Q: A bulky tryptophan stands out on the helical surface of this target, a DUF3106 domain-containing protein from Myxococcota. Its sequence is: MNGLMEATRQRLEHWETRLQRALTRSSPAAQARIQRELMELWDRKHALPELSEEQLRTLHTHLQREPSEWLRTPMASAA

The binder is a nanobody that starts as: QVQLQESGGGLVQPGGSLRLSCAASGTIFSINIMGWYRQAPGKERELVASILSSGNPAYAESVEGRFTISRDNVKNTLYLQMNSLKPEDTAMYYCRDVRSASWGQGTQVTVSS

Modelled complex:
């Protein structure tokens, strides 16, 4: 559990850094999407201690892909 | 709710420097990302610099090497040091966090010879 949580946190931070760079190089029109993705990563990072082991494994697996692929509406979010 | 107040703008000659401040009030300077934006008359607002809560900065290509963003988590203050100012830097400057839905009044920077 602790090792998976730390590995997941590190991957979230890796994506956070990549999205920050993309944000500052994007047109104003594209920035809103990247900002939403950064908010989603931040929310997940701060929710890590509250996730079940199953939820943590699912998130860790998803983070191997780009946020646009796993933040898409597989569940309740339709934005 | 975070309330943000920009200051430090003014009139400066080309090649000059200014330091902008953004005082944050409320409970959250732990917000993931903050940034400085600018808007010149007749143009879209653009992000010129961003900083993560970790302190990691990033810059728009037009200001890289001339502007420095920083944050002071003790004072809840965001800064933009602007060096080697050019007339094209003339704009209203705003600070904003990633969760904010509204813009403050901004602080005017005017670079003219």
């Amino acid at each position: 559990m602790n090792g998976l949580m730390e590995a997941t946190r590190q991957r979230l931070e890796h994506w956070e850094t990549r999205l920050q760079r993309a944000l500052t190089r994007s047109s104003p029109a594209a920035q809103a999407r990247i900002q939403r993705e950064l908010m989603e990563l931040w929310d997940r990072k701060h929710a890590l201690p509250e996730l079940s082991e199953e939820q943590l494994r699912t998130l860790h697996t998803h983070l191997q892909r780009e946020p646009s692929e796993w933040l898409r509406t597989p569940m309740a979010s339709a934005a | 709710q975070v309330q943000l107040q920009e200051s430090g703008g003014g009139l400066v000659q080309p090649g000059g420097s200014l330091r902008l401040s953004c005082a944050a009030s409320g409970t959250i300077f732990s917000i993931n990302i903050m940034g400085w934006y600018r808007q010149a008359p007749g143009k879209e607002r653009e992000l010129v610099a961003s900083i993560l809560s970790s302190g990691n900065p990033a810059y728009a290509e037009s200001v890289e090497g001339r502007f420095t963003i920083s944050r002071d988590n003790v004072k809840n203050t965001l800064y933009l040091q602007m060096n080697s100012l050019k007339p094209e830097d003339t704009a209203m400057y705003y600070c904003r966090d990633v969760r904010s839905a509204s813009w403050g009044q901004g602080t005017q920077v005017t670079v003219s010879s």

What kind of evidence is there about the pair?

A: Every structure and outcome here is a computed prediction, and none comes from an experiment.

Q: What does L52H, in the binder's CDR2 loop, do?

A: L52 has no reliable contacts, since the starting design cannot be placed with confidence. The change is predicted to strengthen binding, and this variant becomes the working design. H52 hydrogen-bonds to target E16 and rests against T17, so a polar ring probably suits this patch better than leucine.

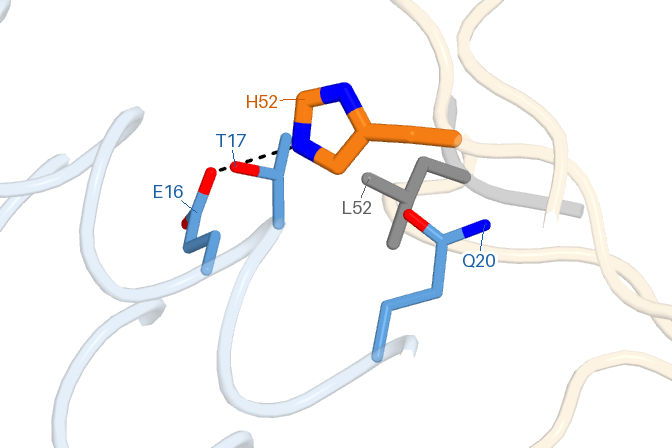
L52H is shown near target E16, T17 and Q20, with the old side chain gray, the new one orange and target residues blue. Throughout, dashed lines are the polar contacts of just the one model drawn; the text goes by what most predictions agree on, which may be fewer bonds.

Q: S50 in CDR2 hydrogen-bonds to target Q20 and T24, while R99 in CDR3 lies against M39 and W42. What about S50T with R99Y?

A: Predicted affinity increases greatly, and both changes are kept. T50 still hydrogen-bonds to both partners and now packs against them, while Y99 adds target L38. The extra methyl and aromatic ring plausibly bury more surface, though their contributions cannot be separated.

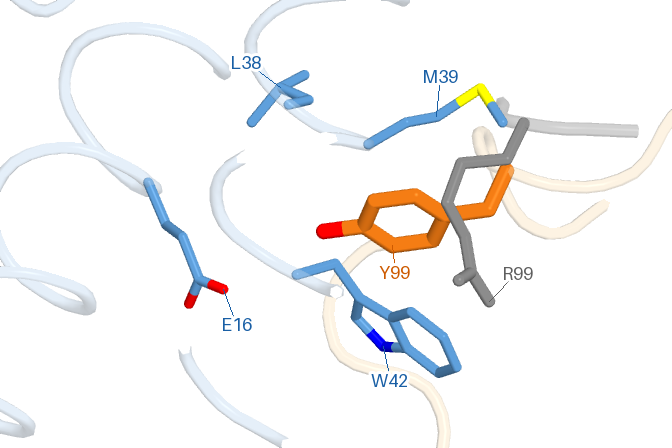
R99Y is shown with target E16, L38, M39 and W42.

Q: In CDR2, I51 grazes target Q20, and A58 sits against Q20, R21 and T24. How does I51H with A58N fare?

A: Predicted binding is far weaker, so the working design stands. The variant has no dependable placement, leaving no contacts to explain the loss.

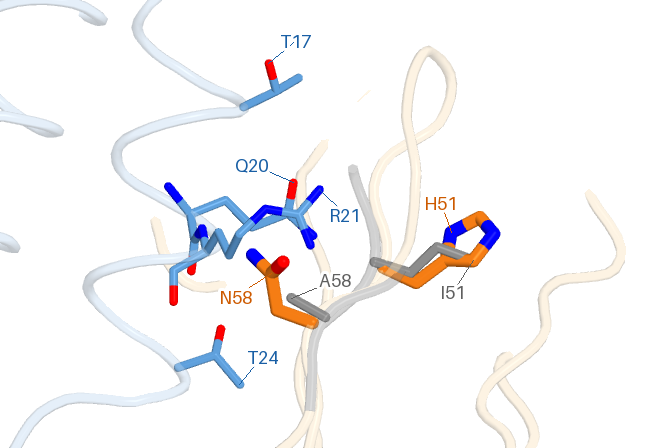
A58N and I51H are overlaid on the earlier pose, beside target T17, Q20, R21 and T24.

Q: And S54T with Y99S? S54 in CDR2 only brushes target T17, while Y99 covers L38, M39 and W42.

A: The pair is computed to be unfavorable and is dropped. T54 makes no lasting contact, and S99 reaches only W42. Binder I28 and I31 gain contacts, but T50, H52 and V98 lose some. Less coverage of the hydrophobic patch may be the cost.

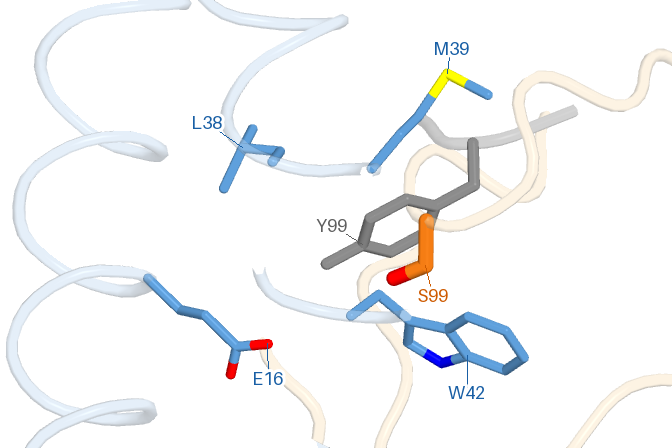
Y99S is shown with target E16, L38, M39 and W42.

Q: What if that lightly engaged serine changes alone, as S54E?

A: Predicted affinity decreases sharply, so serine stays. E54 finds no steady partner, and binder T50 stops packing against target T24. Repulsion from the target's acidic E13 and E16 is one possibility, but the contacts do not establish it.

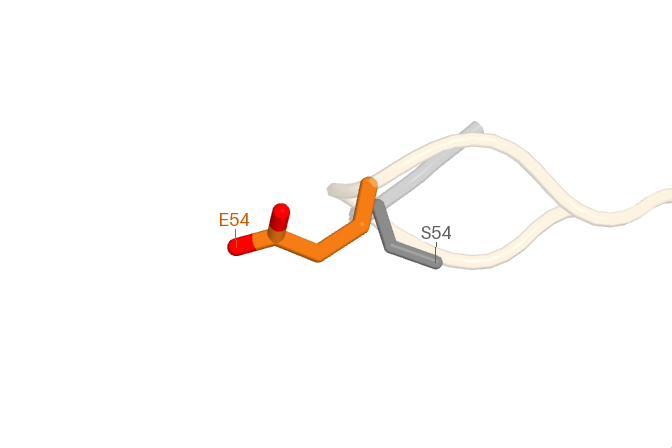
S54E is shown with the old binder overlaid on the new pose and no target residue close enough to draw.

Q: N32 in CDR1 hydrogen-bonds to target E16 and touches W42. V98 in CDR3 touches target L23 and bonds to Q35 through its backbone. What of N32Y with V98M?

A: This variant is less likely to bind, by the model, and is set aside. Both residues retain their contacts. Y32 adds packing against target E16 and L38 and a bond to the L38 backbone, while M98 adds packing against Q35. However, binder T50 and H52 lose contacts, suggesting that the added bulk unsettles CDR2.

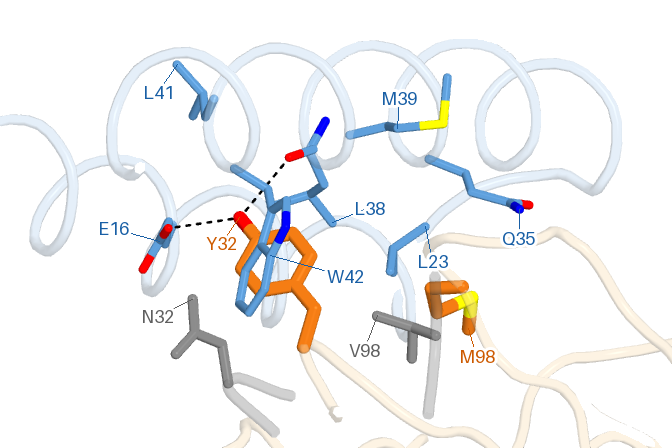
N32Y and V98M are shown among target residues including E16, L23, Q35, L38 and W42.

Q: Binder I51 hardly reaches target Q20. What happens with I51A?

A: It is predicted to weaken binding greatly and is not kept. A51 still grazes Q20, while binder H52 loses target T17. The contacts explain little, so isoleucine may matter by supporting the loop from within.

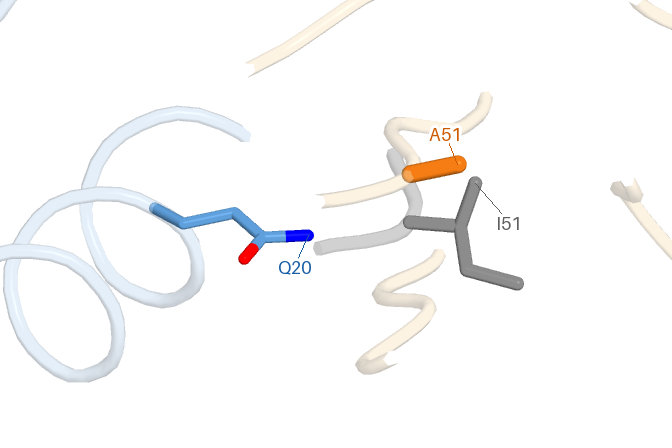
I51A is shown beside target Q20.

Q: I33 in CDR1 rests against target Q20 and L38, and Y99 against L38, M39 and W42. What about I33V with Y99G?

A: The pair is computed to be highly unfavorable, and neither change stays. V33 only skims L38, and G99 has no stable contact. The binder shifts, and its E64 loses a salt bridge to target R25. Shrinking both side chains probably removes packing that holds the pose.

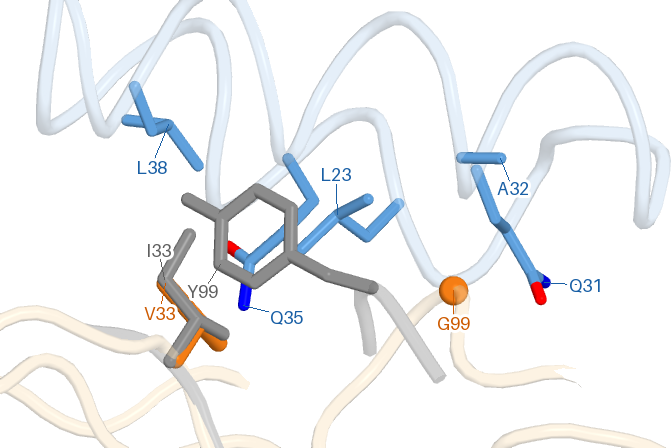
Y99G and I33V are shown near target L23, Q35 and L38, with the old binder overlaid on the new pose.

Q: How about A58G with Y59F? A58 meets target Q20, R21 and T24, and its neighbor Y59 makes a backbone hydrogen bond to R25.

A: Predicted binding is much weaker, leaving the working design unchanged. F59 adds a backbone bond to target T24, but G58 scarcely reaches the helix, and binder T50 loses its bond to T24. The missing alanine methyl may matter, although this variant does not isolate it.

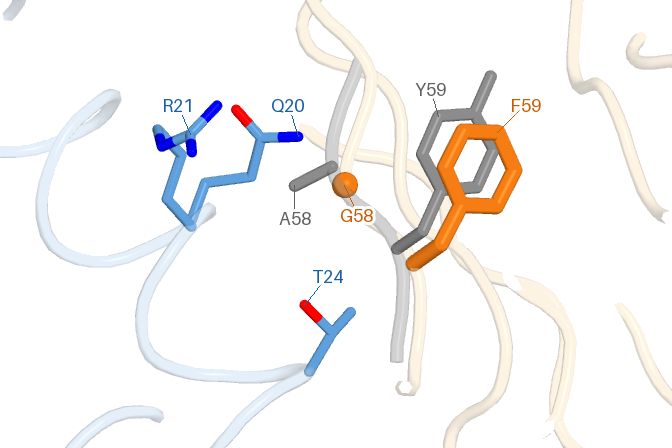
A58G and Y59F are shown with target Q20, R21 and T24.

Q: What does I33T do alone, where isoleucine contacts target Q20 and L38?

A: Predicted affinity decreases steeply, so I33 remains. No reliable pose emerges. A smaller, polar side chain presumably makes a poor partner for the target's leucine.

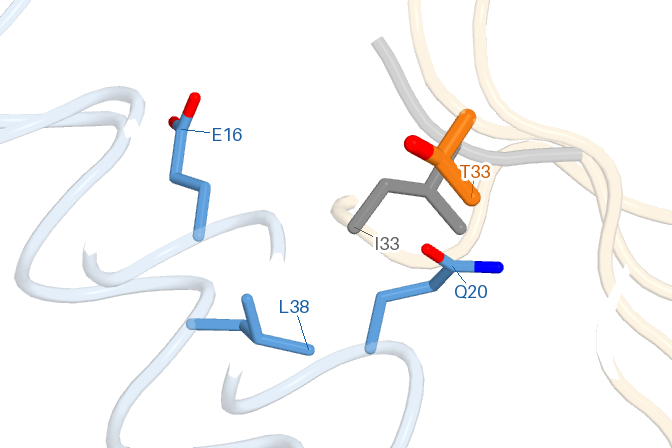
I33T is shown with target E16, Q20 and L38.

Q: And S54M with Y99H, replacing the serine near target T17 and the tyrosine on L38, M39 and W42?

A: Together they are predicted to weaken binding and are discarded. M54 reaches target E13, and H99 holds L38 and M39 but loses W42. Binder H52 also loses T17. The smaller, more polar ring may cover the hydrophobic patch less well.

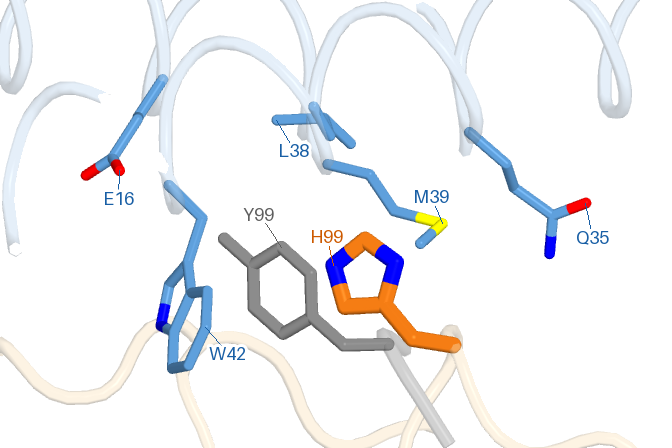
Y99H is shown with target E16, Q35, L38, M39 and W42.

Q: N32 engages target E16 and W42, while S53 in CDR2 has no consistent partner. What comes of N32H with S53L?

A: Predicted binding is stronger, and both changes enter the working design. H32 keeps the E16 bond and packs against target L38 and W42, while L53 also meets W42. Binder L47, N56 and E64 gain contacts as I33, T50 and H52 lose some. Better enclosure of the tryptophan is a plausible reason, with neither change separately credited.

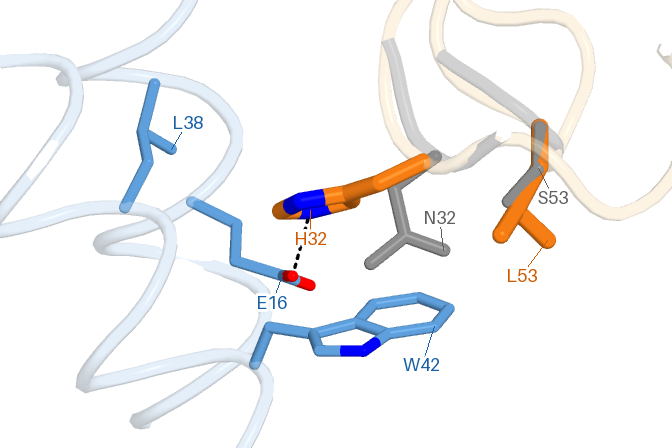
N32H and S53L are shown near target E16, L38 and W42, with the old binder overlaid on the new pose.

Q: Binder A58 now sits against target Q20 and T24. What does A58V do?

A: The variant is far less likely to bind, by the model, so alanine stays. V58 adds packing against target R21, but binder E64 loses its salt bridge to R21, L47 loses Q31, and Y99 trades Q35 for L38. The branched side chain may nudge the interface out of alignment in this setting.

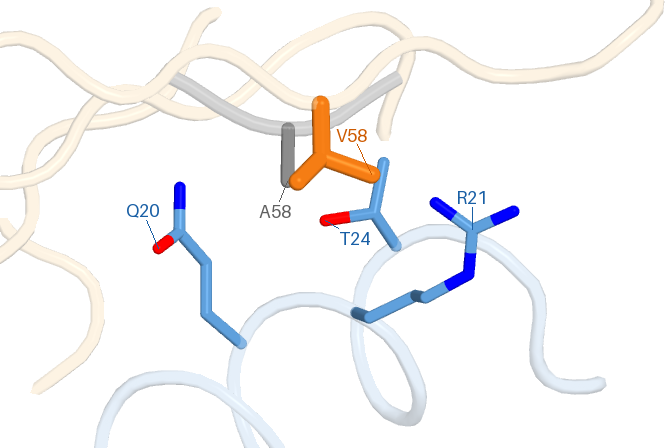
A58V is shown with target Q20, R21 and T24.

Q: What about the reversions H32N and T50S? H32 contacts target E16, L38 and W42, and T50 contacts Q20 and T24.

A: They are computed to be strongly unfavorable and are not adopted. N32 and S50 still hydrogen-bond to the same partners, but their packing disappears, and contacts elsewhere rearrange. This suggests that hydrogen bonding is only part of what these positions supply.

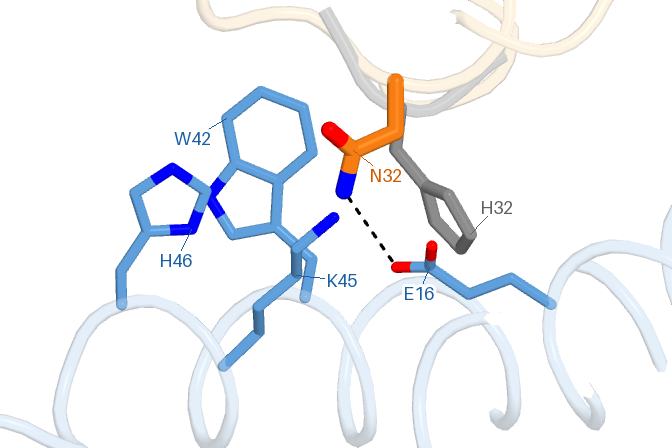
H32N is shown near target E16, W42, K45 and H46, with the old binder overlaid on the new pose.

Q: And H32L with A58T, replacing that same histidine and the alanine against target Q20 and T24?

A: Predicted affinity decreases greatly, and the working design stands. The binder cannot be placed reliably. Leucine's side chain cannot hydrogen-bond to target E16, and threonine may crowd the helix, but either explanation is conjecture.

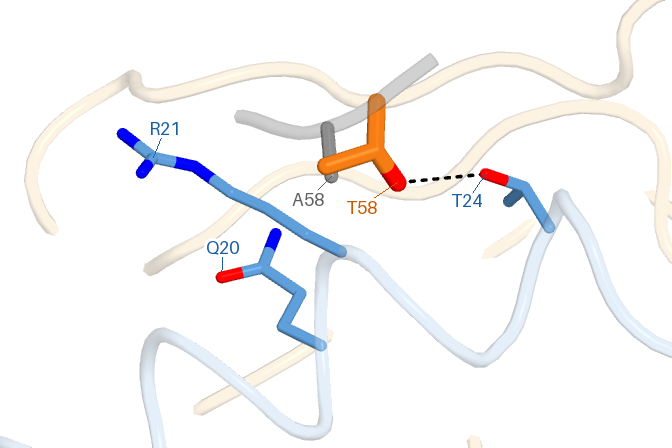
A58T is shown with target Q20, R21 and T24.

Q: What if A58V comes with V98I? A58 touches target Q20 and T24, and V98 now makes only its backbone bond to Q35.

A: Predicted binding is essentially unchanged, so neither is carried forward. V58 again meets target R21, and binder E64 again loses that salt bridge. I98 keeps its backbone bond and reaches target L23. Since A58V alone is so costly, V98I appears to compensate, perhaps through this added packing.

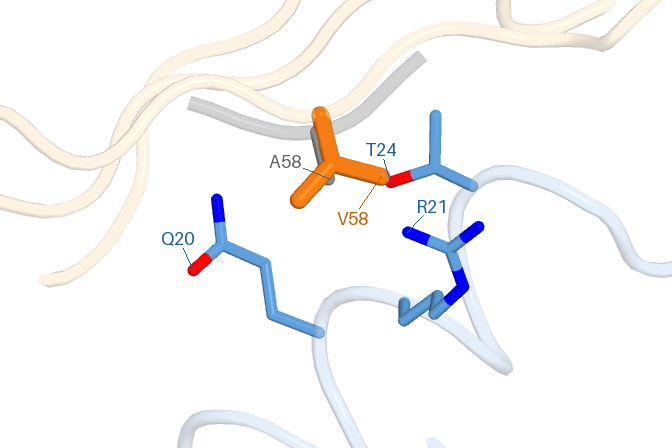
A58V is shown beside target Q20, R21 and T24.

Q: Which design is best overall?

A: It carries N32H, S50T, L52H, S53L and R99Y. Its predicted binding is far stronger than the starting design's, with moderate confidence in the interface. Its sequence is: QVQLQESGGGLVQPGGSLRLSCAASGTIFSIHIMGWYRQAPGKERELVATIHLSGNPAYAESVEGRFTISRDNVKNTLYLQMNSLKPEDTAMYYCRDVYSASWGQGTQVTVSS

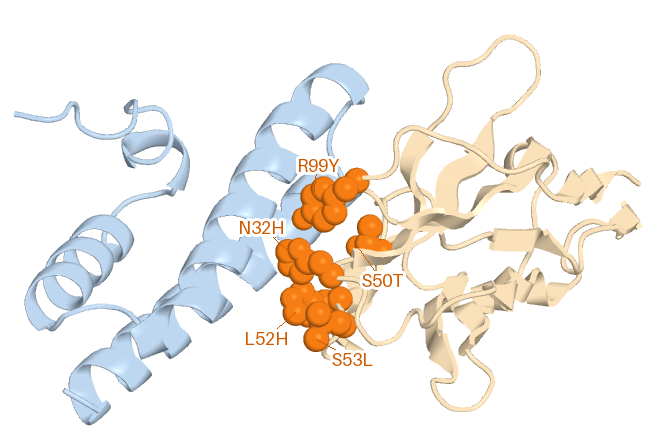
The final complex shows the target in pale blue and the binder in pale orange, with side chains that differ from the start as orange spheres.

Q: What does this target want from a binder?

A: The predictions favor covering the target's L38, M39 and W42 with rings and nonpolar side chains, here binder H32, I33, L53 and Y99, with H32 also bonding to target E16. Against target Q20 and T24, they favor compact residues: T50 and N56 for hydrogen bonds and A58 for close packing. In the binder framework, L47 adds nonpolar contact, while acidic E61 and E64 pair with the target's arginines.

They also favor histidine over leucine at binder position 52 and retaining I51, although neither is a main contact in the final design. They argue against glutamate at 54, threonine at 33, small residues at 99, and replacing A58 without compensation elsewhere.